User: An exposed phenylalanine on one helix marks this site on the CMP/dCMP-type deaminase domain-containing protein from Zophobas morio. How does a 79-residue minibinder engage it?

Target: MNSNIEDYLKNSENNVDTTSCTNDKGEKRSDYLAWDEYFMAVTFLEIRRSENTDITDAAIILNRRQIIVSMESSSASKEESNGESYINHAEYKALRKIQEGTVMYCTSFPCVKCAEVIVSSGIEELIYYQDNVNSDDAREVLKQGGVSYRQFVNNRKIIEIDFSQYDDDCS

Starting binder: QRIREFILDDKIRIIIEQDDKGRIKGVKLIIDFSKPFKSRKPVITDSDGKRVSKEERDAIIALAQRLLERVRERGYVGQ

Modelled complex:
Amino acid sequence: MNSNIEDYLKNSENNVDTTSCTNDKGEKRSDYLAWDEYFMAVTFLEIRRSENTDITDAAIILNRRQIIVSMESSSASKEESNGESYINHAEYKALRKIQEGTVMYCTSFPCVKCAEVIVSSGIEELIYYQDNVNSDDAREVLKQGGVSYRQFVNNRKIIEIDFSQYDDDCS
Amino acid sequence: QRIREFILDDKIRIIIEQDDKGRIKGVKLIIDFSKPFKSRKPVITDSDGKRVSKEERDAIIALAQRLLERVRERGYVGQ
């Protein structure tokens, strides 16, 4: 399995396809992603990067050029210092690694401490997937700090991307 | 020809088509934003519910990451 995946990725990297992804009418193809969908998918995949089975949340940070400058997932409590649990949260971990960042995507709405760090870091916008039941204090922190936030708009969409573009040999 | 499906969680699945020698002929990435996020331990299973090995898990995640990067690189992301 692993060597076959490496071979697939290597061989497909050498086949540069410059063909347009839109049909003749300029319509979006079924494998086309909105920016929110792309960045939220990257964020969810970051949860799966960790070998730690207790990891349940992730966050990414973009700069103004839509470059991902940080990606983190929540960590186990052994990384705690001073007994404060927010240092294990994906939002805090992503923020402490950056020197520039304007947009954050996260899988769950941040806690109040992470919201304070988001404000002080210069983040301008937060996109979250899942709300938290006790987020009123964090929402007020973001509002007072001038950080806009919005829930990921879910059109009940299942996105299917097909990378099987090789022609089969007929022999 | 063999089709294997790997379930990363509620949001992301990967379908891999292989020939009789195990060579990968195609990959499909499925991203499901139709359901709320259920915070639980991230365990990657095959379609029969069996956990994959650590080595296979790492390879599948790396594949999904590189394919998402290619989606953007090929200009398939936009309004």

Advisor: Binder K11, I12, F33 and F37 surround that residue, target F44. The binder's third strand pairs with target I159 to F163, and its helix crosses target L45. All structures and binding effects here are predicted, not measured. Each mutant is compared with the parent, the best design so far.

User: What do K11→T and P42→M do to binding?

Advisor: Predicted binding is about unchanged, so the parent stays. Threonine gives up the loop lysine's hydrogen bond to target Y129 and most contact with F44. Methionine, like proline, only grazes target R48.

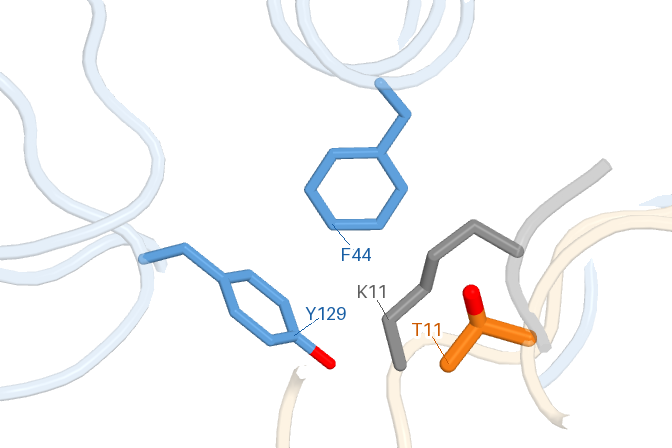
K11→T beside target F44 and Y129, with the old side chain gray, the new one orange and target residues blue. Here and below, any dashes link polar atoms that lie close in one sampled model; only those that persist from model to model count as bonds in the text.

User: How does the mutant with I60→L and Y76→W compare?

Advisor: It is predicted to bind more tightly and becomes the parent. On the helix, leucine settles against target I5, which isoleucine hardly reaches. Loop residue 76 keeps its backbone hydrogen bond to target L33 and adds contact with I161, F163 and Y166. Better hydrophobic coverage may explain the gain, but neither substitution is tested alone.

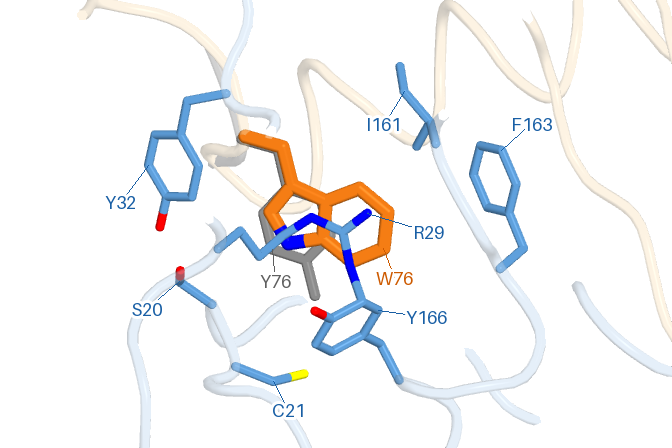
Y76→W near target I161, F163 and Y166.

User: Is A64→G likely to gain or lose affinity?

Advisor: Neither; predicted affinity holds, and alanine stays. Removing this helix methyl group loses most contact with target L45, apparently at little cost.

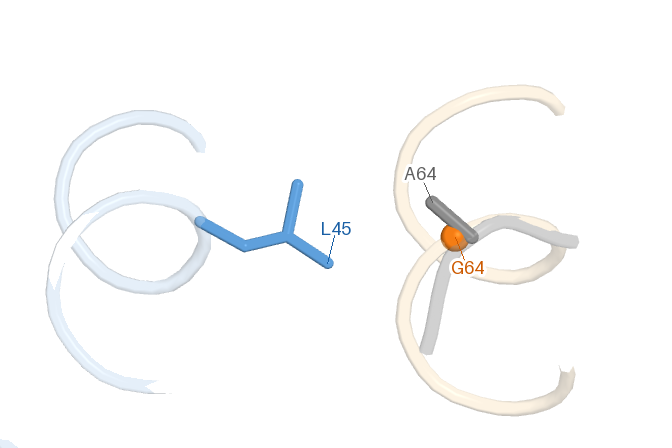
A64→G beside target L45.

User: Does K35→R improve, impair or maintain binding?

Advisor: It is expected to maintain binding and is not kept. This loop residue hydrogen-bonds to target Y129 through its backbone, which either side chain allows.

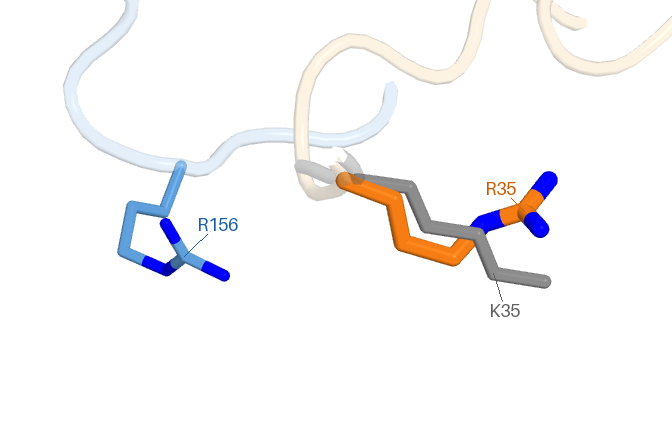
K35→R near target R156.

User: What consequence does R4→L have?

Advisor: Essentially none for computed binding, so arginine stays. Both residues rest against target M1 from the first strand, suggesting that the contact needs no charge.

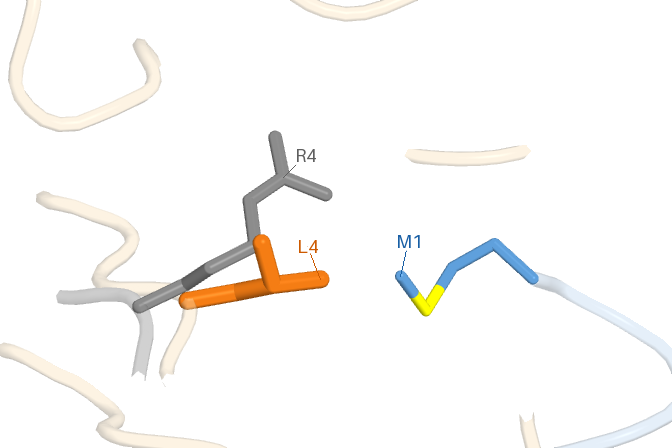
R4→L beside target M1.

User: How does the mutant carrying F37→Y and W76→Y bind?

Advisor: About like the parent in the prediction, and neither is kept. Binder residue 37 withdraws from target F44, I47 and T107, while its loop neighbour K38 reaches F44, perhaps compensating. Tyrosine 76 loses target I161 and F163 but retains Y166 and meets R29.

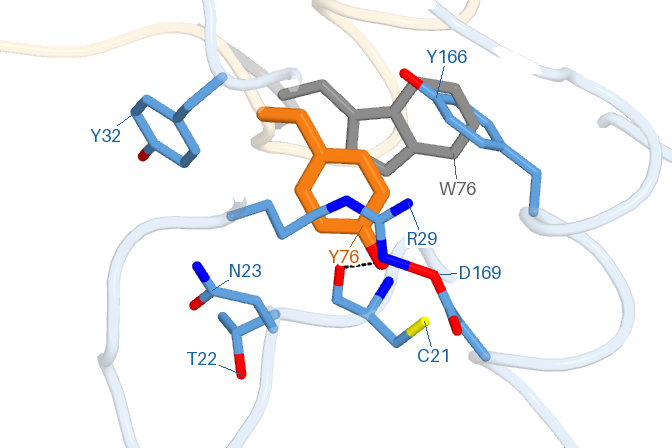
W76→Y near target R29, Y32 and Y166.

User: Would P42→E gain or lose affinity?

Advisor: Modelled affinity holds, and proline stays. The loop trades proline's contacts with target R48 and T53 for a backbone hydrogen bond to R48, possibly an even exchange.

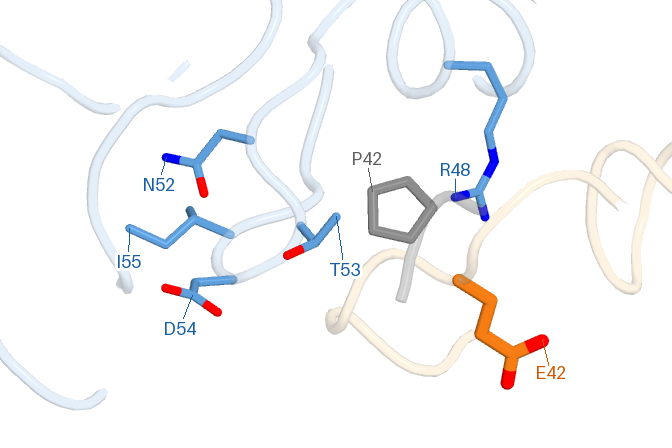
P42→E near target R48 and T53.

User: Do I24→Y and R74→N help or hurt?

Advisor: They are predicted to maintain binding and are not adopted. The loop tyrosine adds target M1 to its contacts with N4, I5 and Y8, but binder G22 loses its hydrogen bond to target N4. Helix residue 74 makes only glancing contact either way.

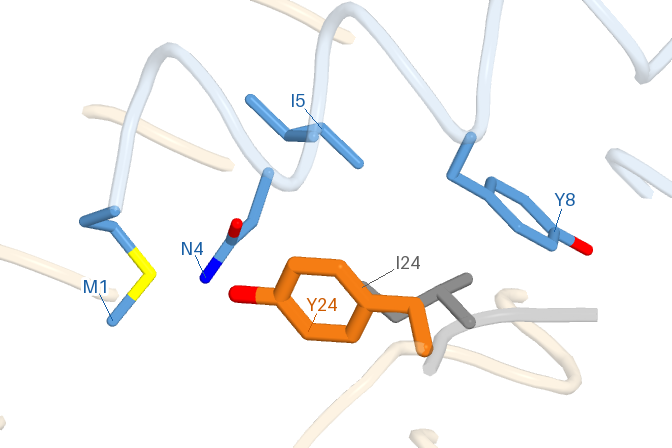
I24→Y among target M1, N4, I5 and Y8.

User: What follows from K11→L with V43→W?

Advisor: Computed binding is about the same, so the parent stands. Leucine lies against target F44 and Y129 much as lysine does. Despite its bulk, the loop tryptophan only brushes target R48 and T53.

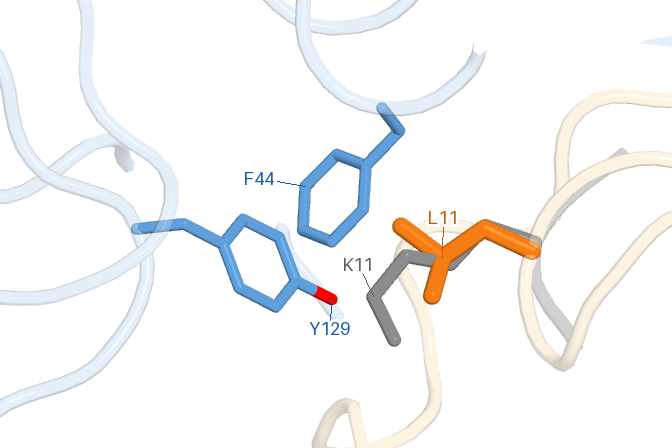
K11→L beside target F44 and Y129.

User: How does Q65→F compare with the parent?

Advisor: It is predicted to bind more tightly and is carried forward. Glutamine at this helix position contacts target L45, whereas phenylalanine also reaches R49 and M71. The ring probably suits the nonpolar surface formed by leucine, methionine and the arginine's hydrocarbon stem.

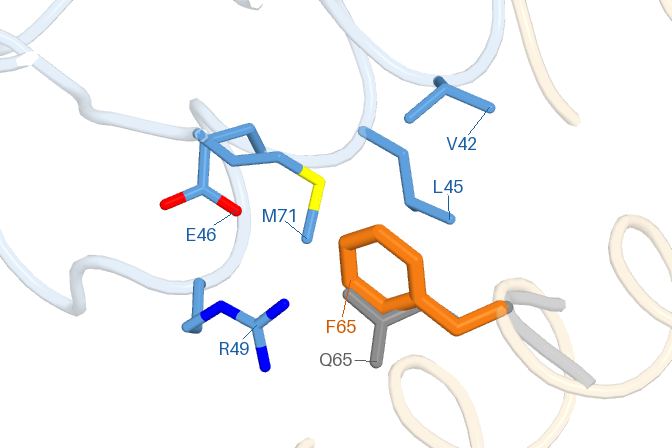
Q65→F near target L45, R49 and M71.

User: Are I30→Y and F33→R likely to gain or lose affinity?

Advisor: A large loss is predicted, and both are rejected. Binder F33 fills a largely hydrophobic pocket including target M40, A41, F44, Y129 and F152. Arginine forms a salt bridge with target E37 and touches I159, but abandons those pocket contacts and the backbone hydrogen bond to Y129. Tyrosine 30, on the third strand, gains a hydrogen bond to target E160. The vacated pocket is the likelier cause, though the substitutions are not separated.

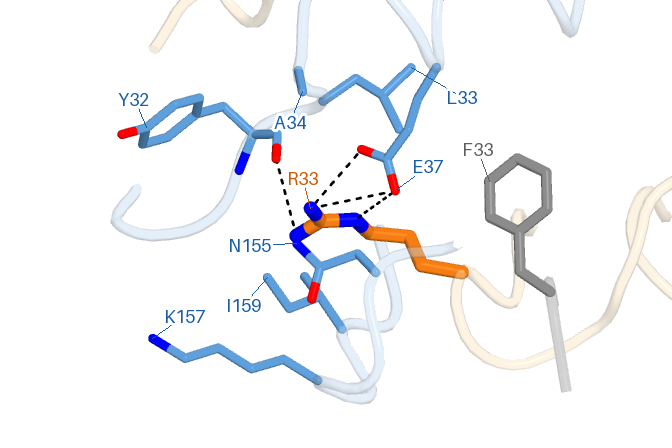
F33→R near target E37 and I159, with the old binder laid onto the new pose.

User: Does R66→E improve, impair or maintain binding?

Advisor: It is expected to maintain binding, and arginine stays. Reversing this helix charge removes a salt bridge to target E13 but preserves contact with L9, so the bridge seems dispensable.

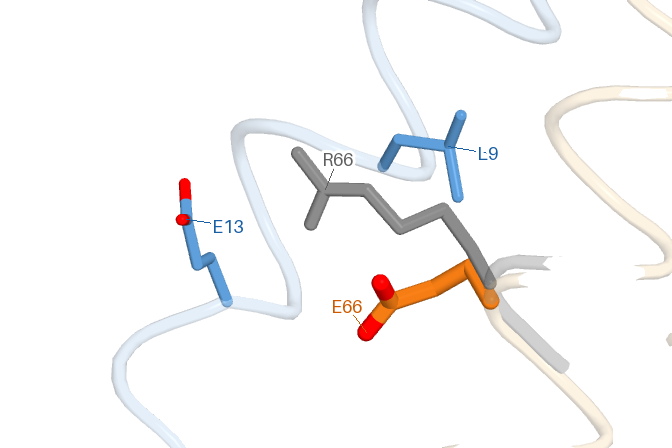
R66→E beside target L9 and E13.

User: What effect do F37→N and W76→T have?

Advisor: Predicted binding hardly changes, and the parent remains. Asparagine loses target F44 and T107. Threonine loses target S20, I161 and F163, but keeps the backbone bond to L33, meets R29 and hydrogen-bonds to Y166. The contacts do not fully explain why both rings can go.

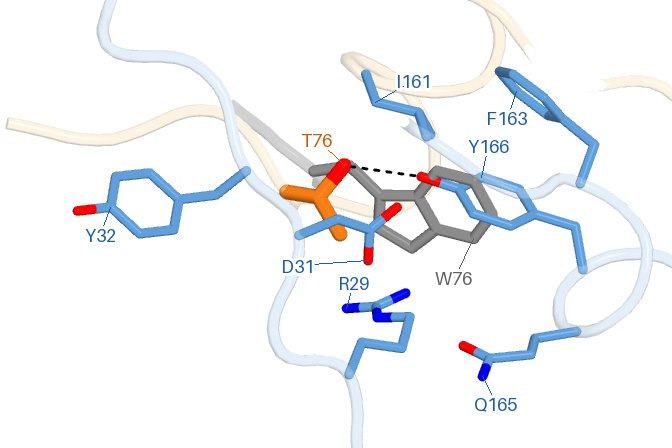
W76→T near target R29, I161, F163 and Y166.

User: How does the mutant with V27→N and W76→Y bind?

Advisor: More weakly than the parent, by prediction, so it is dropped. Asparagine preserves strand pairing with target F163 but loses valine's contact with Y8. Tyrosine shifts from target I161 and F163 toward T22, R29, Y32 and Y166. Since W76→Y is tolerated in an earlier pairing, the polar residue at 27 is the stronger suspect, without being isolated.

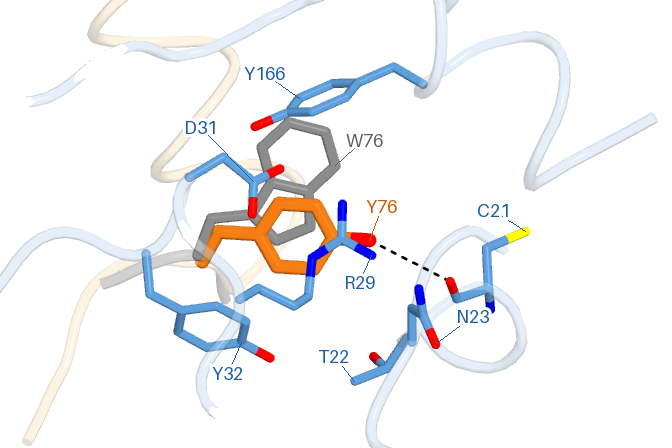
W76→Y near target C21, T22, R29, Y32 and Y166.

User: Would F33→Y with K35→L gain or lose affinity?

Advisor: Computed affinity holds, and neither is kept. Tyrosine retains most pocket contacts and hydrogen-bonds to the backbone of target E37 and A41, consistent with a pocket that suits an aromatic ring. Leucine 35 preserves the backbone bond to target Y129.

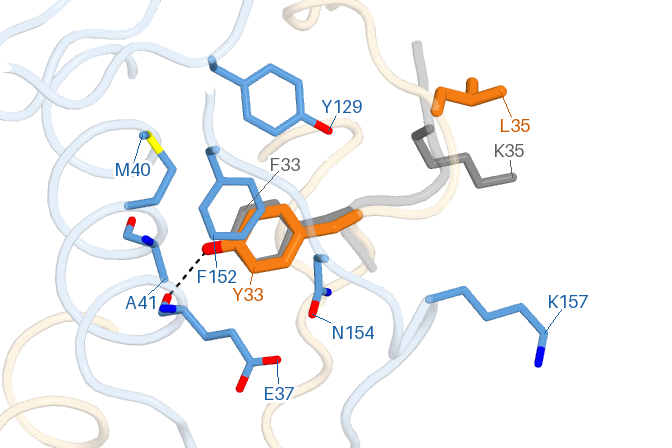
F33→Y and K35→L near target E37, M40, A41, Y129 and F152.

User: Does V27→A help or hurt?

Advisor: It is predicted to maintain binding, and valine stays. Alanine keeps both the pairing with target F163 and the Y8 contact that asparagine loses, so a small nonpolar group appears sufficient.

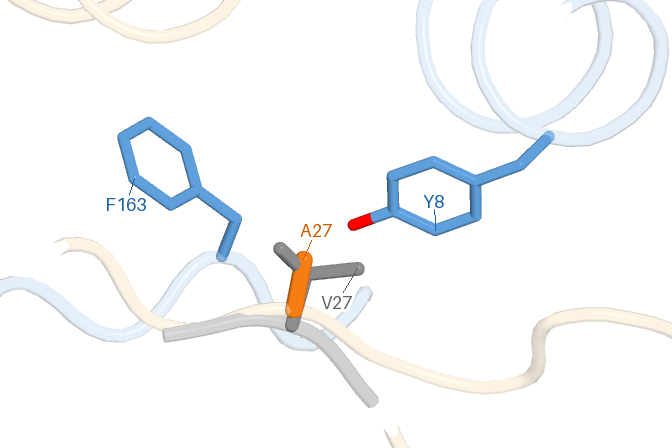
V27→A beside target Y8 and F163.

User: What do R66→W and G78→L do to binding?

Advisor: Modelled binding is about unchanged, so the parent stands. Tryptophan exchanges the salt bridge to target E13 for contact with S12. Near the binder's end, leucine gains target Y32 but loses glycine's backbone hydrogen bond to W35.

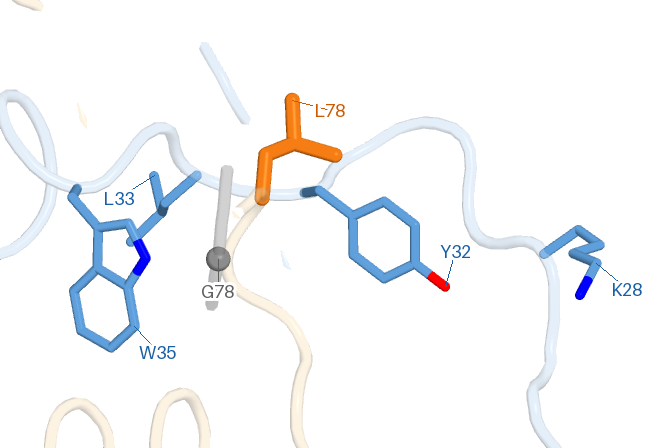
G78→L near target Y32, L33 and W35.

User: How does the mutant with E55→Q and R66→F compare?

Advisor: It is expected to bind much as the parent does and is not adopted. On the helix, glutamine adds a hydrogen bond to target N2. Phenylalanine lies along target L9, S12 and E13 without the salt bridge, again suggesting a permissive position.

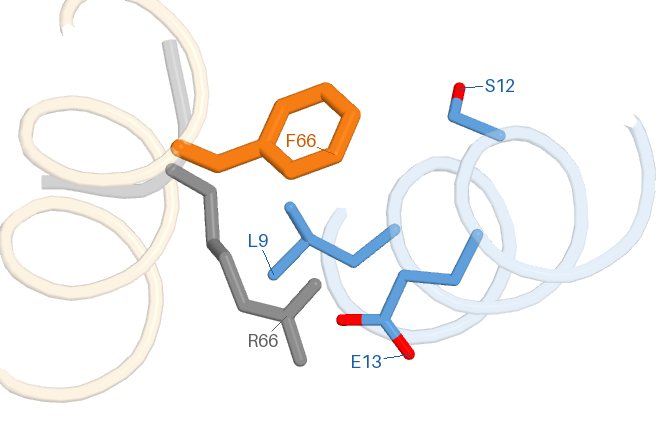
R66→F beside target L9, S12 and E13.

User: Which design is best overall?

Advisor: The predictions favor the one carrying I60→L, Q65→F and Y76→W: QRIREFILDDKIRIIIEQDDKGRIKGVKLIIDFSKPFKSRKPVITDSDGKRVSKEERDALIALAFRLLERVRERGWVGQ

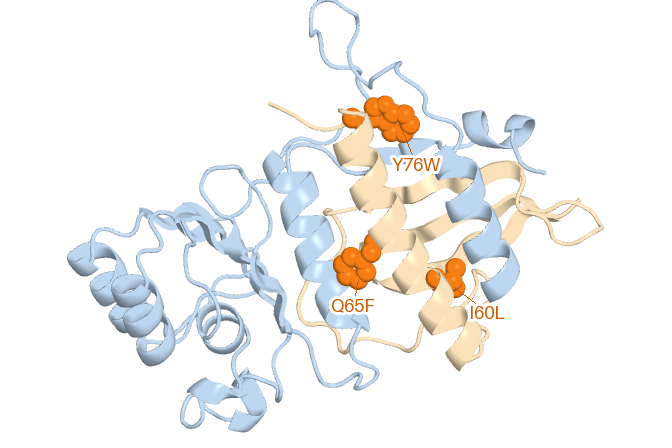
The final complex, with the target pale blue, the binder pale orange and side chains that differ from the start as orange spheres.

User: What does this target want from a binder?

Advisor: The predictions favor hydrophobic contacts built around backbone pairing, with binder residues 27, 29 and 31 bonded to target F163, I161 and I159, and binder 76 and 78 to target L33.

Phenylalanine at binder 65, over target L45, R49 and M71, has the clearest support. Binder 33 appears to need an aromatic ring in the pocket beside target F44, and binder 27 a small nonpolar side chain against target Y8. Binder L60 and W76 are favored together, although tyrosine or threonine at 76 is tolerated in some combinations.

Binder positions 11, 35, 42 and 66 accept varied chemistry without predicted gain. The changes to avoid are a charged residue at 33 and a polar one at 27, with the caution that both warnings come from double mutants.